Interviewer: What surface does the binder cover on this target, a putative leucine-rich repeat, L domain-like protein from the sunflower Helianthus annuus?

Designer: It covers an exposed strand edge near the N-terminus, along with a short helix and the surrounding loops.

Interviewer: The target sequence is: MNLKSFPDEHLQSLTSLEYMWISYCPSMDNSFPCGLWPPNLSNLSIGSLKKPISEWGQQNFPTTLVTLILYGENSGAIPFAKADDTRNTATTSSFLLPPSLTYLYISDFMDMESLSMGLQHLTCLEELVIISCPNLKDLPVTLLPSLSRFWVNYCPKLRKKCSRKGKYWPIISQIPDLDILKAGRT

The starting design, a 65-residue minibinder, is: MRIILKFNMSGYNSEEGILEGARQLQTAMEILKELAPPDGVITVYDEGDNVVHLLEDDEAIRRRQ

Backbone model:
């Protein structure tokens, strides 16, 4: 079988595929990810691809996707929409996390400073885990009180804001499963 | 390189369903071989976390068609 055509149509035929974990694939073809996903996918864990997440563009994640794990080692930041270009809808296409998410794990985004714009629409989100994002300092405060789990490790700037004297403490202190660890070993 | 896929095969209990499950697996393997050259490990599971072993050889897969 010759798959020289764009592989996105073939991915959509995989109606029984519910979980994909793809990691450490630097030799994977640069066309992946192509923007379309298996229609019943519920769990996606992905990173360390040849195409860094910063270059993915718009992704049409299925409305069944509830768990997303992103490893940003080669990407710097998640390319959330930042510009308010009211005149050109084609240029407003952006990386948008699916609103169906209940669990988000993000790791190793070295240049990312804010998640405020990227998470504000995730009204179903229950669990947020952030690992090794050293420059991250801003979160969407309206989201935080609704979380059942908020874990942060190796995020020194965010840890300062989540400490008992930090600006986020009054918001996060009631989260049932709260774990804010200092950067470093252990 | 490592790739893990999990398929829900609970509805494939008829002859036609078993053939559709096989087509899904074959299509997934063809996509992965196009995207990721053959130097890694691909593990496929069913909904009960049982390992479905890979048919990694494109010729072997095609001979079953």
């Amino acid at each position: 079988m010759n798959l020289k055509s764009f592989p996105d149509e073939h991915l959509q035929s995989l109606t029984s595929l519910e979980y994909m974990w793809i990691s450490y694939c630097p030799s994977m073809d640069n066309s992946f990810p192509c923007g379309l996903w298996p229609p019943n996918l519920s769990n996606l864990s992905i990173g360390s691809l040849k195409k860094p997440i910063s270059e993915w563009g718009q992704q049409n994640f299925p409305t069944t996707l509830v768990t997303l794990i992103l490893y940003g080692e080669n990407s710097g930041a998640i390319p959330f929409a930042k510009a308010d270009d009211t005149r050109n809808t084609a240029t407003t296409s952006s990386f948008l996390l699916p609103p169906s998410l209940t669990y988000l794990y993000i790791s190793d985004f070295m240049d990312m400073e804010s998640l405020s714009m990227g998470l504000q629409h995730l009204t179903c989100l229950e669990e947020l885990v952030i690992i090794s994002c050293p420059n991250l300092k801003d979160l969407p405060v309206t989201l935080l009180p609704s979380l059942s789990r908020f874990w942060v490790n190796y995020c020194p700037k965010l840890r300062k804001k989540c400490s008992r004297k930090g600006k986020y403490w009054p918001i996060i202190s009631q989260i049932p499963d709260l774990d804010i660890l200092k950067a470093g070993r252990t | 390189m490592r790739i893990i896929l999990k398929f829900n095969m609970s509805g494939y209990n008829s002859e036609e369903g078993i053939l559709e499950g096989a087509r899904q697996l074959q299509t997934a393997m063809e996509i992965l071989k196009e995207l990721a050259p053959p130097d890694g490990v691909i593990t496929v599971y069913d909904e009960g976390d049982n390992v479905v072993h890979l048919l990694e050889d494109d010729e072997a897969i095609r001979r079953r068609q």

How do they fit together?

Designer: The binder's first strand pairs with target residues Glu18 to Ser23 through backbone hydrogen bonds. Its first helix lies alongside, over target His10, Leu11 and Leu14. All structures and binding outcomes here are computer predictions, judged by how a model scores the interface, and none is measured.

Interviewer: What happens when the binder takes the mutations Tyr12Trp and His53Phe?

Designer: They bring a large predicted gain. Loop residue 12 touches and hydrogen-bonds to target Ser16 as either tyrosine or tryptophan, while position 53, on the third strand, has no lasting target contact in either form. Binder Arg23 also takes over from Gln24 in bonding to the target's Ser13 backbone. The larger ring may cover Ser16 better, or phenylalanine may steady the fold, but their effects cannot be separated. This variant becomes the current lead.

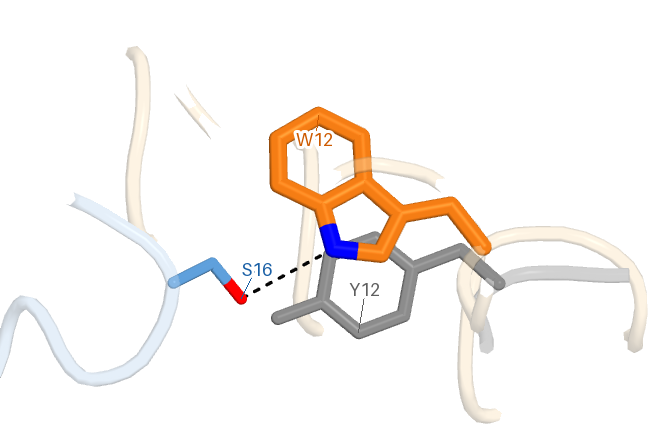
Tyr12Trp beside target Ser16, with the old side chain gray, the new one orange and target residues blue. Throughout, dashed lines are the polar contacts of just the one model drawn; a bond that most other predictions lack is treated as absent in the text.

Interviewer: How about Phe7Leu with Glu20Asp?

Designer: That variant is inferior to the current lead by the score. On the first strand, Leu7 still meets target Ser16 and Leu17, though it offers less hydrophobic surface than phenylalanine. On the first helix, the shorter Asp20 gives up a glancing touch on target Thr15. Binder Arg23 and Leu35 also lose hydrogen bonds to the target, and new ones to Ser16 apparently do not compensate.

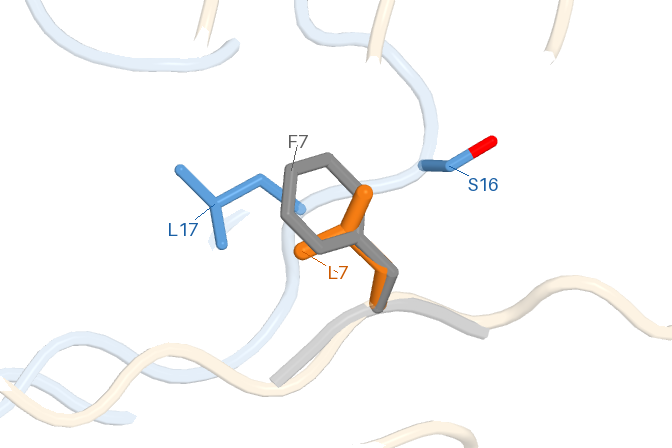
Phe7Leu with target Ser16 and Leu17.

Interviewer: And Phe7Leu paired with Leu25Met?

Designer: The result is a predicted loss. Helix position 25 stays out of the interface, and Leu7 again keeps its target neighbors while the Arg23 and Leu35 bonds disappear. The shared mutation suggests that leucine fills the site less well, although it never appears alone.

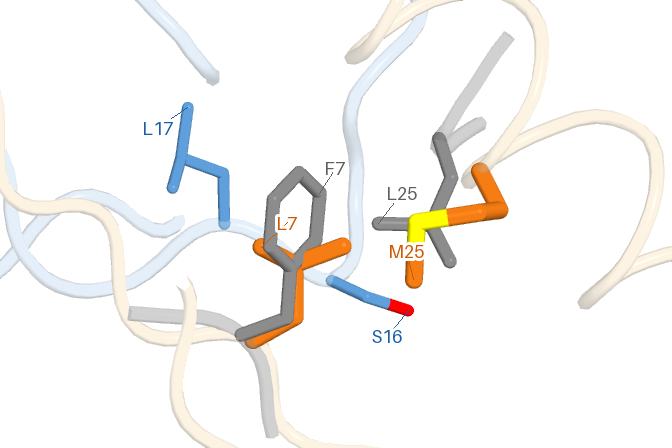
Phe7Leu and Leu25Met, with target Ser16 and Leu17.

Interviewer: What do Phe7Lys and Asn8Leu do?

Designer: By the score, they make an inferior design. Lys7 loses target Leu17, a hydrophobic partner ill suited to a charged side chain. Its strand neighbor Leu8 keeps the backbone bond to target Ser16 but cannot reproduce asparagine's side-chain bond to Glu18. Binder Trp12 also leaves Ser16, so several changes could contribute.

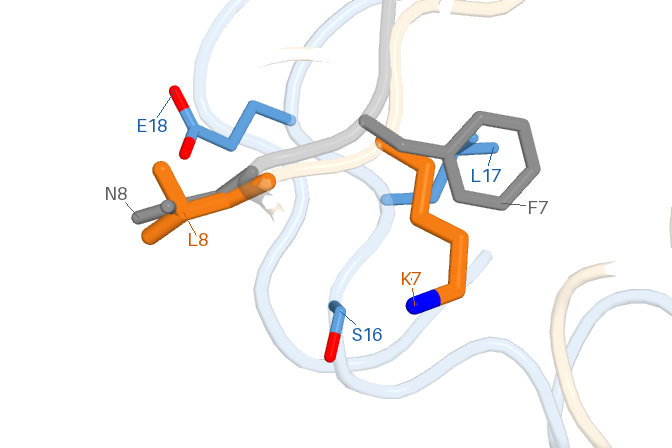
Asn8Leu and Phe7Lys near target Ser16, Leu17 and Glu18.

Interviewer: Suppose Phe7Tyr comes with Ile31Gln?

Designer: The predicted loss is large, and the model can no longer place the binder reliably. In the current lead, Phe7 rests on target Ser16 and Leu17, and Ile31, on the first helix, on target Phe6, His10 and Leu11. Both mutations bring polar groups to largely hydrophobic surfaces, which is a plausible cause, but there are no trustworthy new contacts to examine.

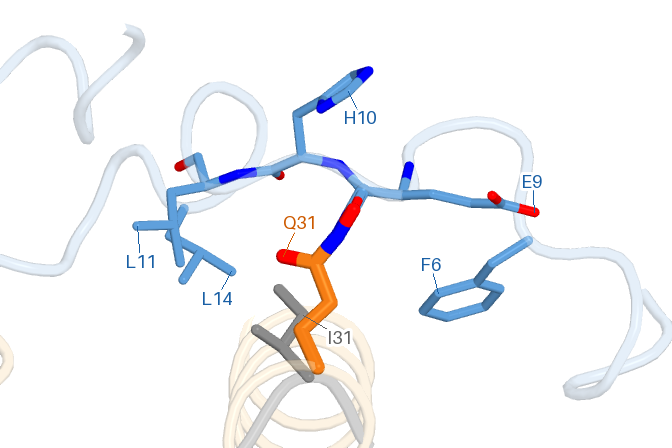
Ile31Gln with target Phe6, Glu9, His10, Leu11 and Leu14.

Interviewer: Where do Arg2Ile and Ala28Arg leave the design?

Designer: It is far inferior by the score, again with an uncertain placement. Arg2 pairs through its backbone with target Ser23, which isoleucine could do in principle. Ala28, on the first helix, sits against target Leu14, where a long, charged arginine may not fit. Crowding is a reasonable guess, though either mutation could be responsible.

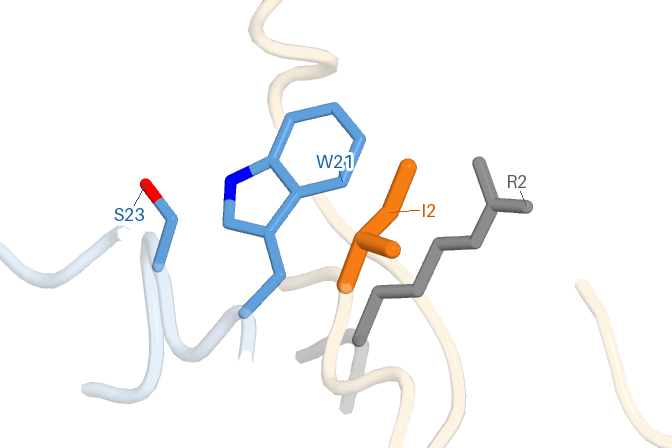
Arg2Ile beside target Trp21 and Ser23.

Interviewer: What about Arg63Lys by itself?

Designer: The prediction is essentially unchanged. Neither side chain holds a stable target contact from this spot on the second helix, and the positive charge is conserved. The current lead keeps arginine.

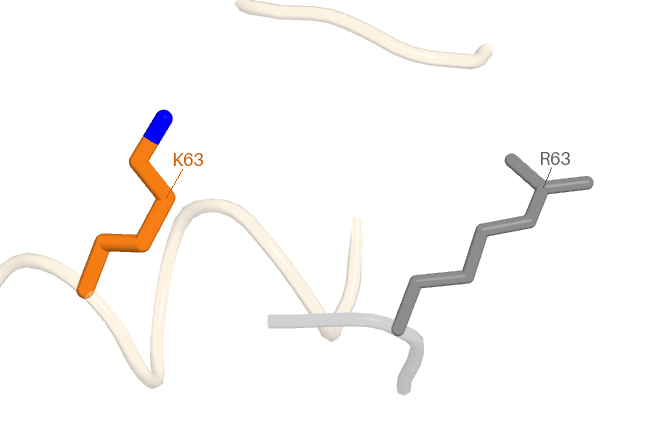
Arg63Lys, with the old binder laid onto the new pose and no target residue near enough to draw.

Interviewer: How does Glu34Ser fare?

Designer: It comes out level with the current lead. Glu34, on the first helix, leans on target Leu3 and Phe6, whereas the short serine only grazes Lys4 and Asp29. The glutamate's contacts therefore seem dispensable, but replacing it offers no advantage, and it stays.

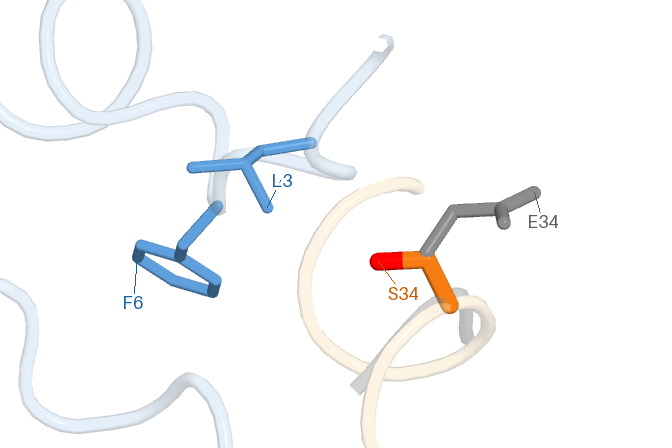
Glu34Ser with target Leu3 and Phe6.

Interviewer: And the charge reversal Asp46Arg?

Designer: This variant is far superior by the score. Position 46, on the second strand, has no persistent target contact before or after, so direct contacts do not explain it. Elsewhere, binder Ile3 gains target Phe6 and binder Phe7 gains Leu14. Meanwhile binder Ala28 leaves Leu14, Ile31 leaves Leu11, and Leu35 loses its backbone bond to Asp29. The new charge may alter the binder's seating or its long-range electrostatics. Arg46 joins Trp12 and Phe53 in the current lead.

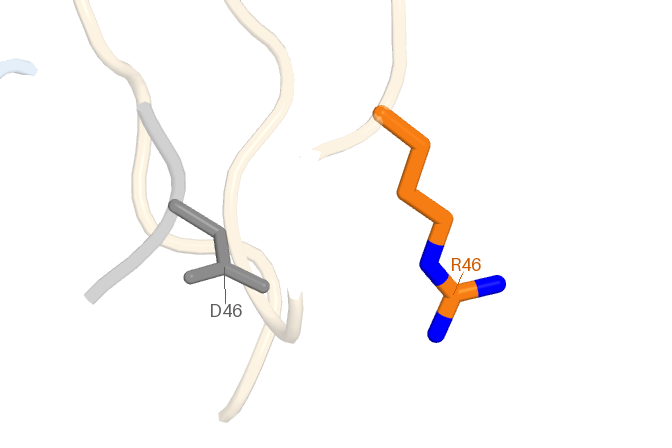
Asp46Arg, with the old binder superimposed on the new pose and no target residue close enough to show.

Interviewer: From there, what comes of Arg2Gln with Phe7Tyr?

Designer: A predicted loss follows. Gln2 preserves the backbone bond to target Ser23 but lacks the contact that arginine's long side chain makes with the Trp21 ring. Tyr7 loses target Leu14, and binder Ile3 loses Phe6. Packing thins at both ends of the strand, which may account for the result.

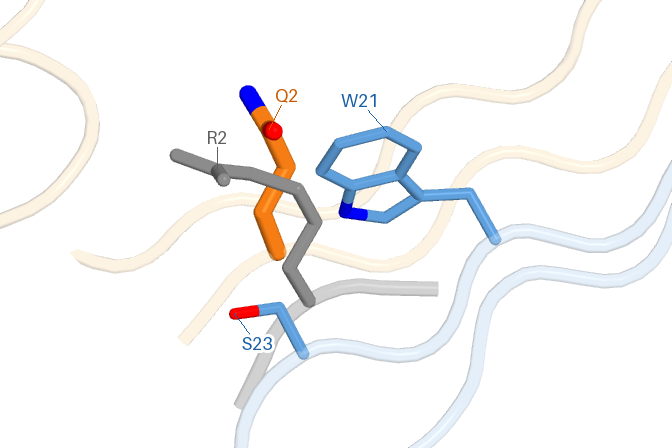
Arg2Gln near target Trp21 and Ser23.

Interviewer: What is the effect of Gln24Val?

Designer: The score rates it inferior. From the first helix, Gln24 rests on target Leu14 and hydrogen-bonds to the Thr15 side chain and the backbone of Thr15 and Ser16. Valine is shorter, has no amide, and merely brushes Ser16. This target loop appears to need a polar partner with enough reach.

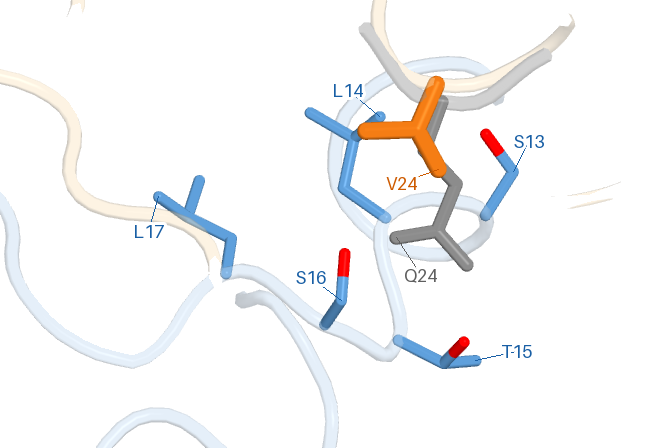
Gln24Val with the target stretch from Ser13 to Leu17.

Interviewer: What about Ile3Phe together with Pro37Asp?

Designer: Together they give a predicted loss. On the first strand, Phe3 keeps isoleucine's contacts with target Phe6, Ile22 and Cys25 and adds Met28. Loop residue 37, previously unengaged, forms a salt bridge with target Lys4. These added contacts do not explain the outcome. The ring might fit awkwardly, or removing proline might loosen the loop.

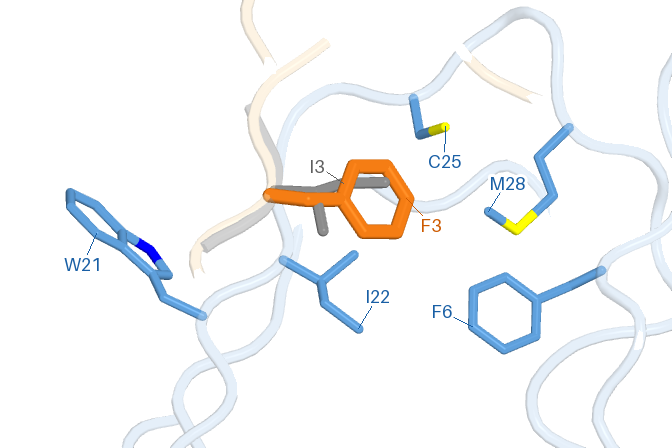
Ile3Phe among target Phe6, Trp21, Ile22, Cys25 and Met28.

Interviewer: How does the design respond to Leu5Lys and Arg63Ile?

Designer: It suffers a large predicted loss. Leu5, in the middle of the first strand, sits against target Leu17 and Met20, and lysine retains only Leu17. Ile63 drops the contact with target Tyr24 that arginine makes in the current lead, and binder Ile3 loses Phe6. A charge among hydrophobic residues is the likelier culprit, though the pairing leaves that unproven.

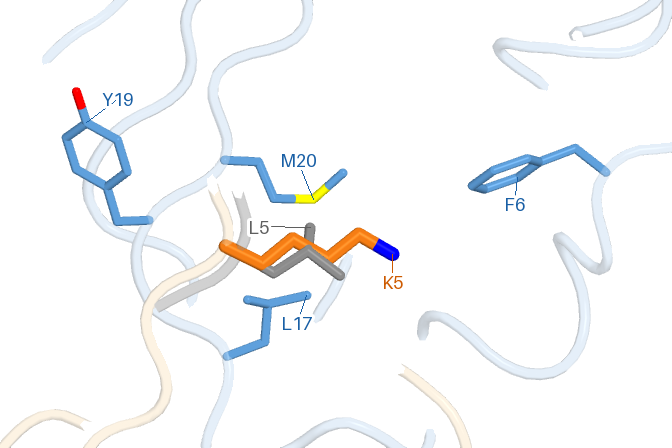
Leu5Lys with target Phe6, Leu17, Tyr19 and Met20.

Interviewer: What does Phe7Tyr do alone?

Designer: It is inferior by the score. Tyrosine stays on target Ser16 and Leu17 but loses Leu14, and binder Ile3 again parts from Phe6. An added hydroxyl is thus enough to lower predicted binding, perhaps because it displaces the ring from a snug, nonpolar site. It could also account for much of the loss seen with Arg2Gln.

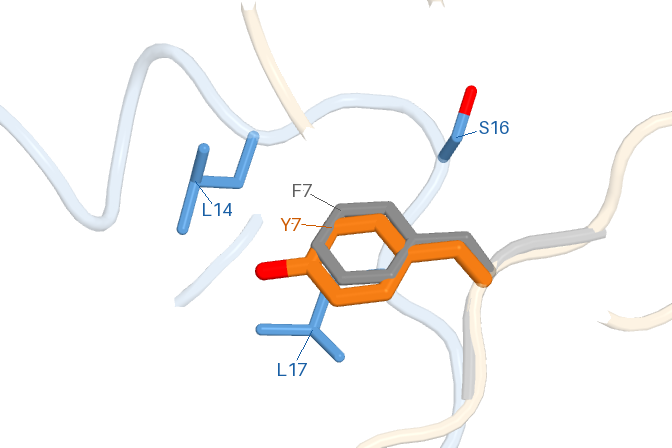
Phe7Tyr beside target Leu14, Ser16 and Leu17.

Interviewer: And Ile31Met?

Designer: There is no appreciable predicted change. Methionine maintains isoleucine's present contacts with target Phe6 and Pro7 and also reaches Leu14. This helix position seems to accept either hydrophobic shape, and the current lead keeps isoleucine.

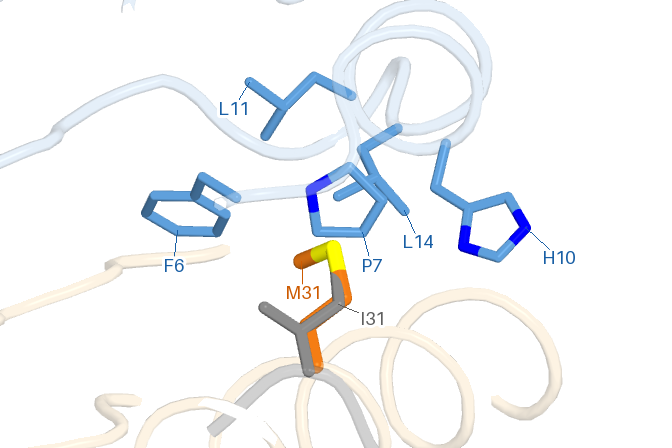
Ile31Met with target Phe6, Pro7, His10, Leu11 and Leu14.

Interviewer: What happens with Pro37Gly and Arg63Lys?

Designer: The variant roughly ties with the current lead, which stays as it is. Neither proline nor glycine at 37 engages the target, and Lys63 gives up arginine's contact with target Tyr24. Both the proline and that contact look expendable, which strengthens the suspicion that Ile3Phe and Leu5Lys drive the losses in their respective pairs.

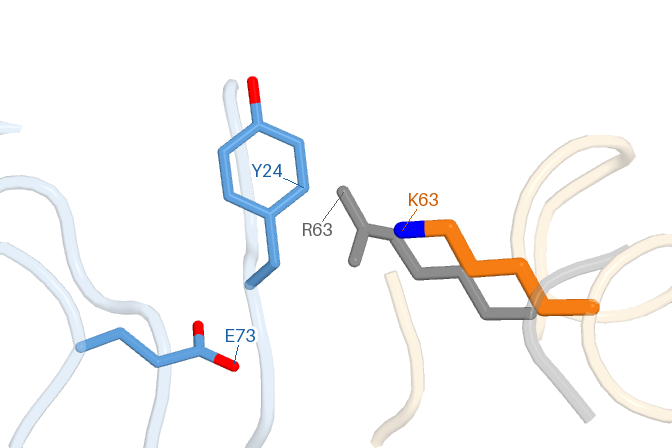
Arg63Lys with target Tyr24 and Glu73.

Interviewer: How do Arg2Ala and Phe7Lys compare?

Designer: The pair is far inferior by the score. Ala2 still touches target Trp21 and keeps its backbone bond to Ser23. Lys7, however, loses both Leu14 and Leu17, leaving only Ser16. Nearby, binder Asn8 and Trp12 lose their hydrogen bonds to target Glu18 and Ser16. The disruption clusters around the lysine, though the smaller alanine may share responsibility.

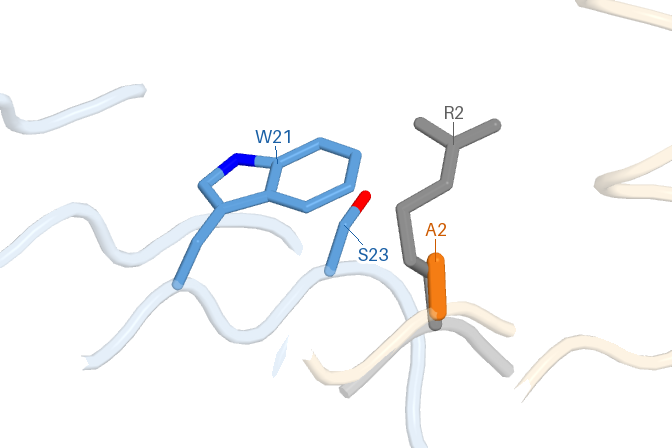
Arg2Ala next to target Trp21 and Ser23.

Interviewer: And Met1Arg with Phe7Trp?

Designer: These produce a large predicted loss. At the binder's tip, Arg1 touches target Tyr24 but loses methionine's backbone bond to it and the contact with Cys25. Trp7 keeps target Ser16 and Leu17 but loses Leu14, and binder Asn8 loses its bonds to Ser16 and Glu18. The bulkier ring may push one end of the strand away while arginine unsettles the other.

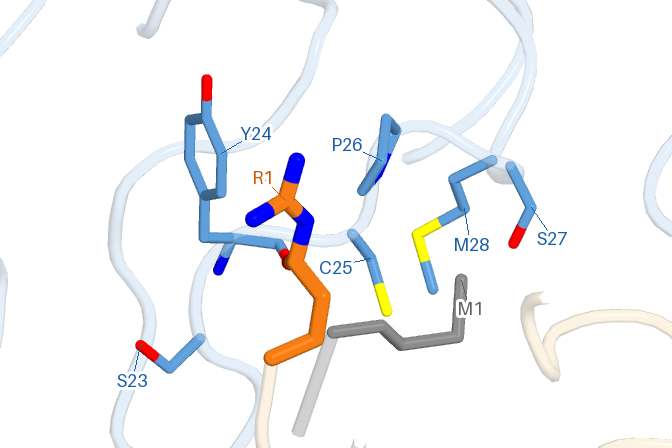
Met1Arg with the target stretch from Ser23 to Met28.

Interviewer: Which design comes out best overall?

Designer: The one carrying Tyr12Trp, His53Phe and Asp46Arg. It is far superior to the start by the score, and its interface is predicted with confidence.

Its sequence is: MRIILKFNMSGWNSEEGILEGARQLQTAMEILKELAPPDGVITVYREGDNVVFLLEDDEAIRRRQ

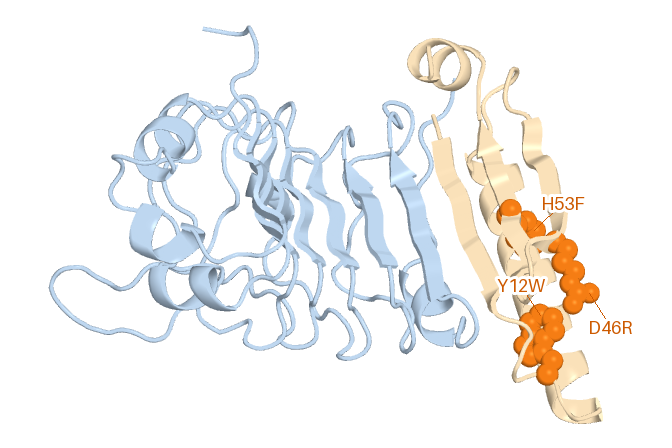
The final complex, with the target pale blue, the binder pale orange and the side chains that differ from the start as orange spheres.

Interviewer: So what does this target want from a binder?

Designer: The predictions favor a strand whose backbone pairs along the target from Ser16 to Tyr24, with well-fitted hydrophobic side chains. Binder Ile3 meets target Phe6, Ile22 and Cys25, Leu5 meets Leu17 and Met20, and Phe7 meets Leu14 and Leu17. Every variant replacing Phe7 is inferior by the score, though only tyrosine appears alone. On the strand's other face, binder Arg2, Ile4 and Lys6 cover target Trp21 and Tyr19.

Around target Thr15, Ser16 and Glu18, the predictions favor hydrogen-bonding side chains, most clearly binder Gln24, with Asn8 and Trp12 alongside. The helix supplies hydrophobic cover through Leu35 and through either isoleucine or methionine at 31. Trp12 and Phe53 are favored as a pair, and Arg46 is favored despite lying outside the interface, while positions 34, 37 and 63 tolerate some change.

The predictions argue against removing the amide at 24 or adding a hydroxyl at 7. On the evidence of paired mutations, they also discourage charge at 5 or 7, extra bulk at 3, 7 or 28, and a polar residue at 31.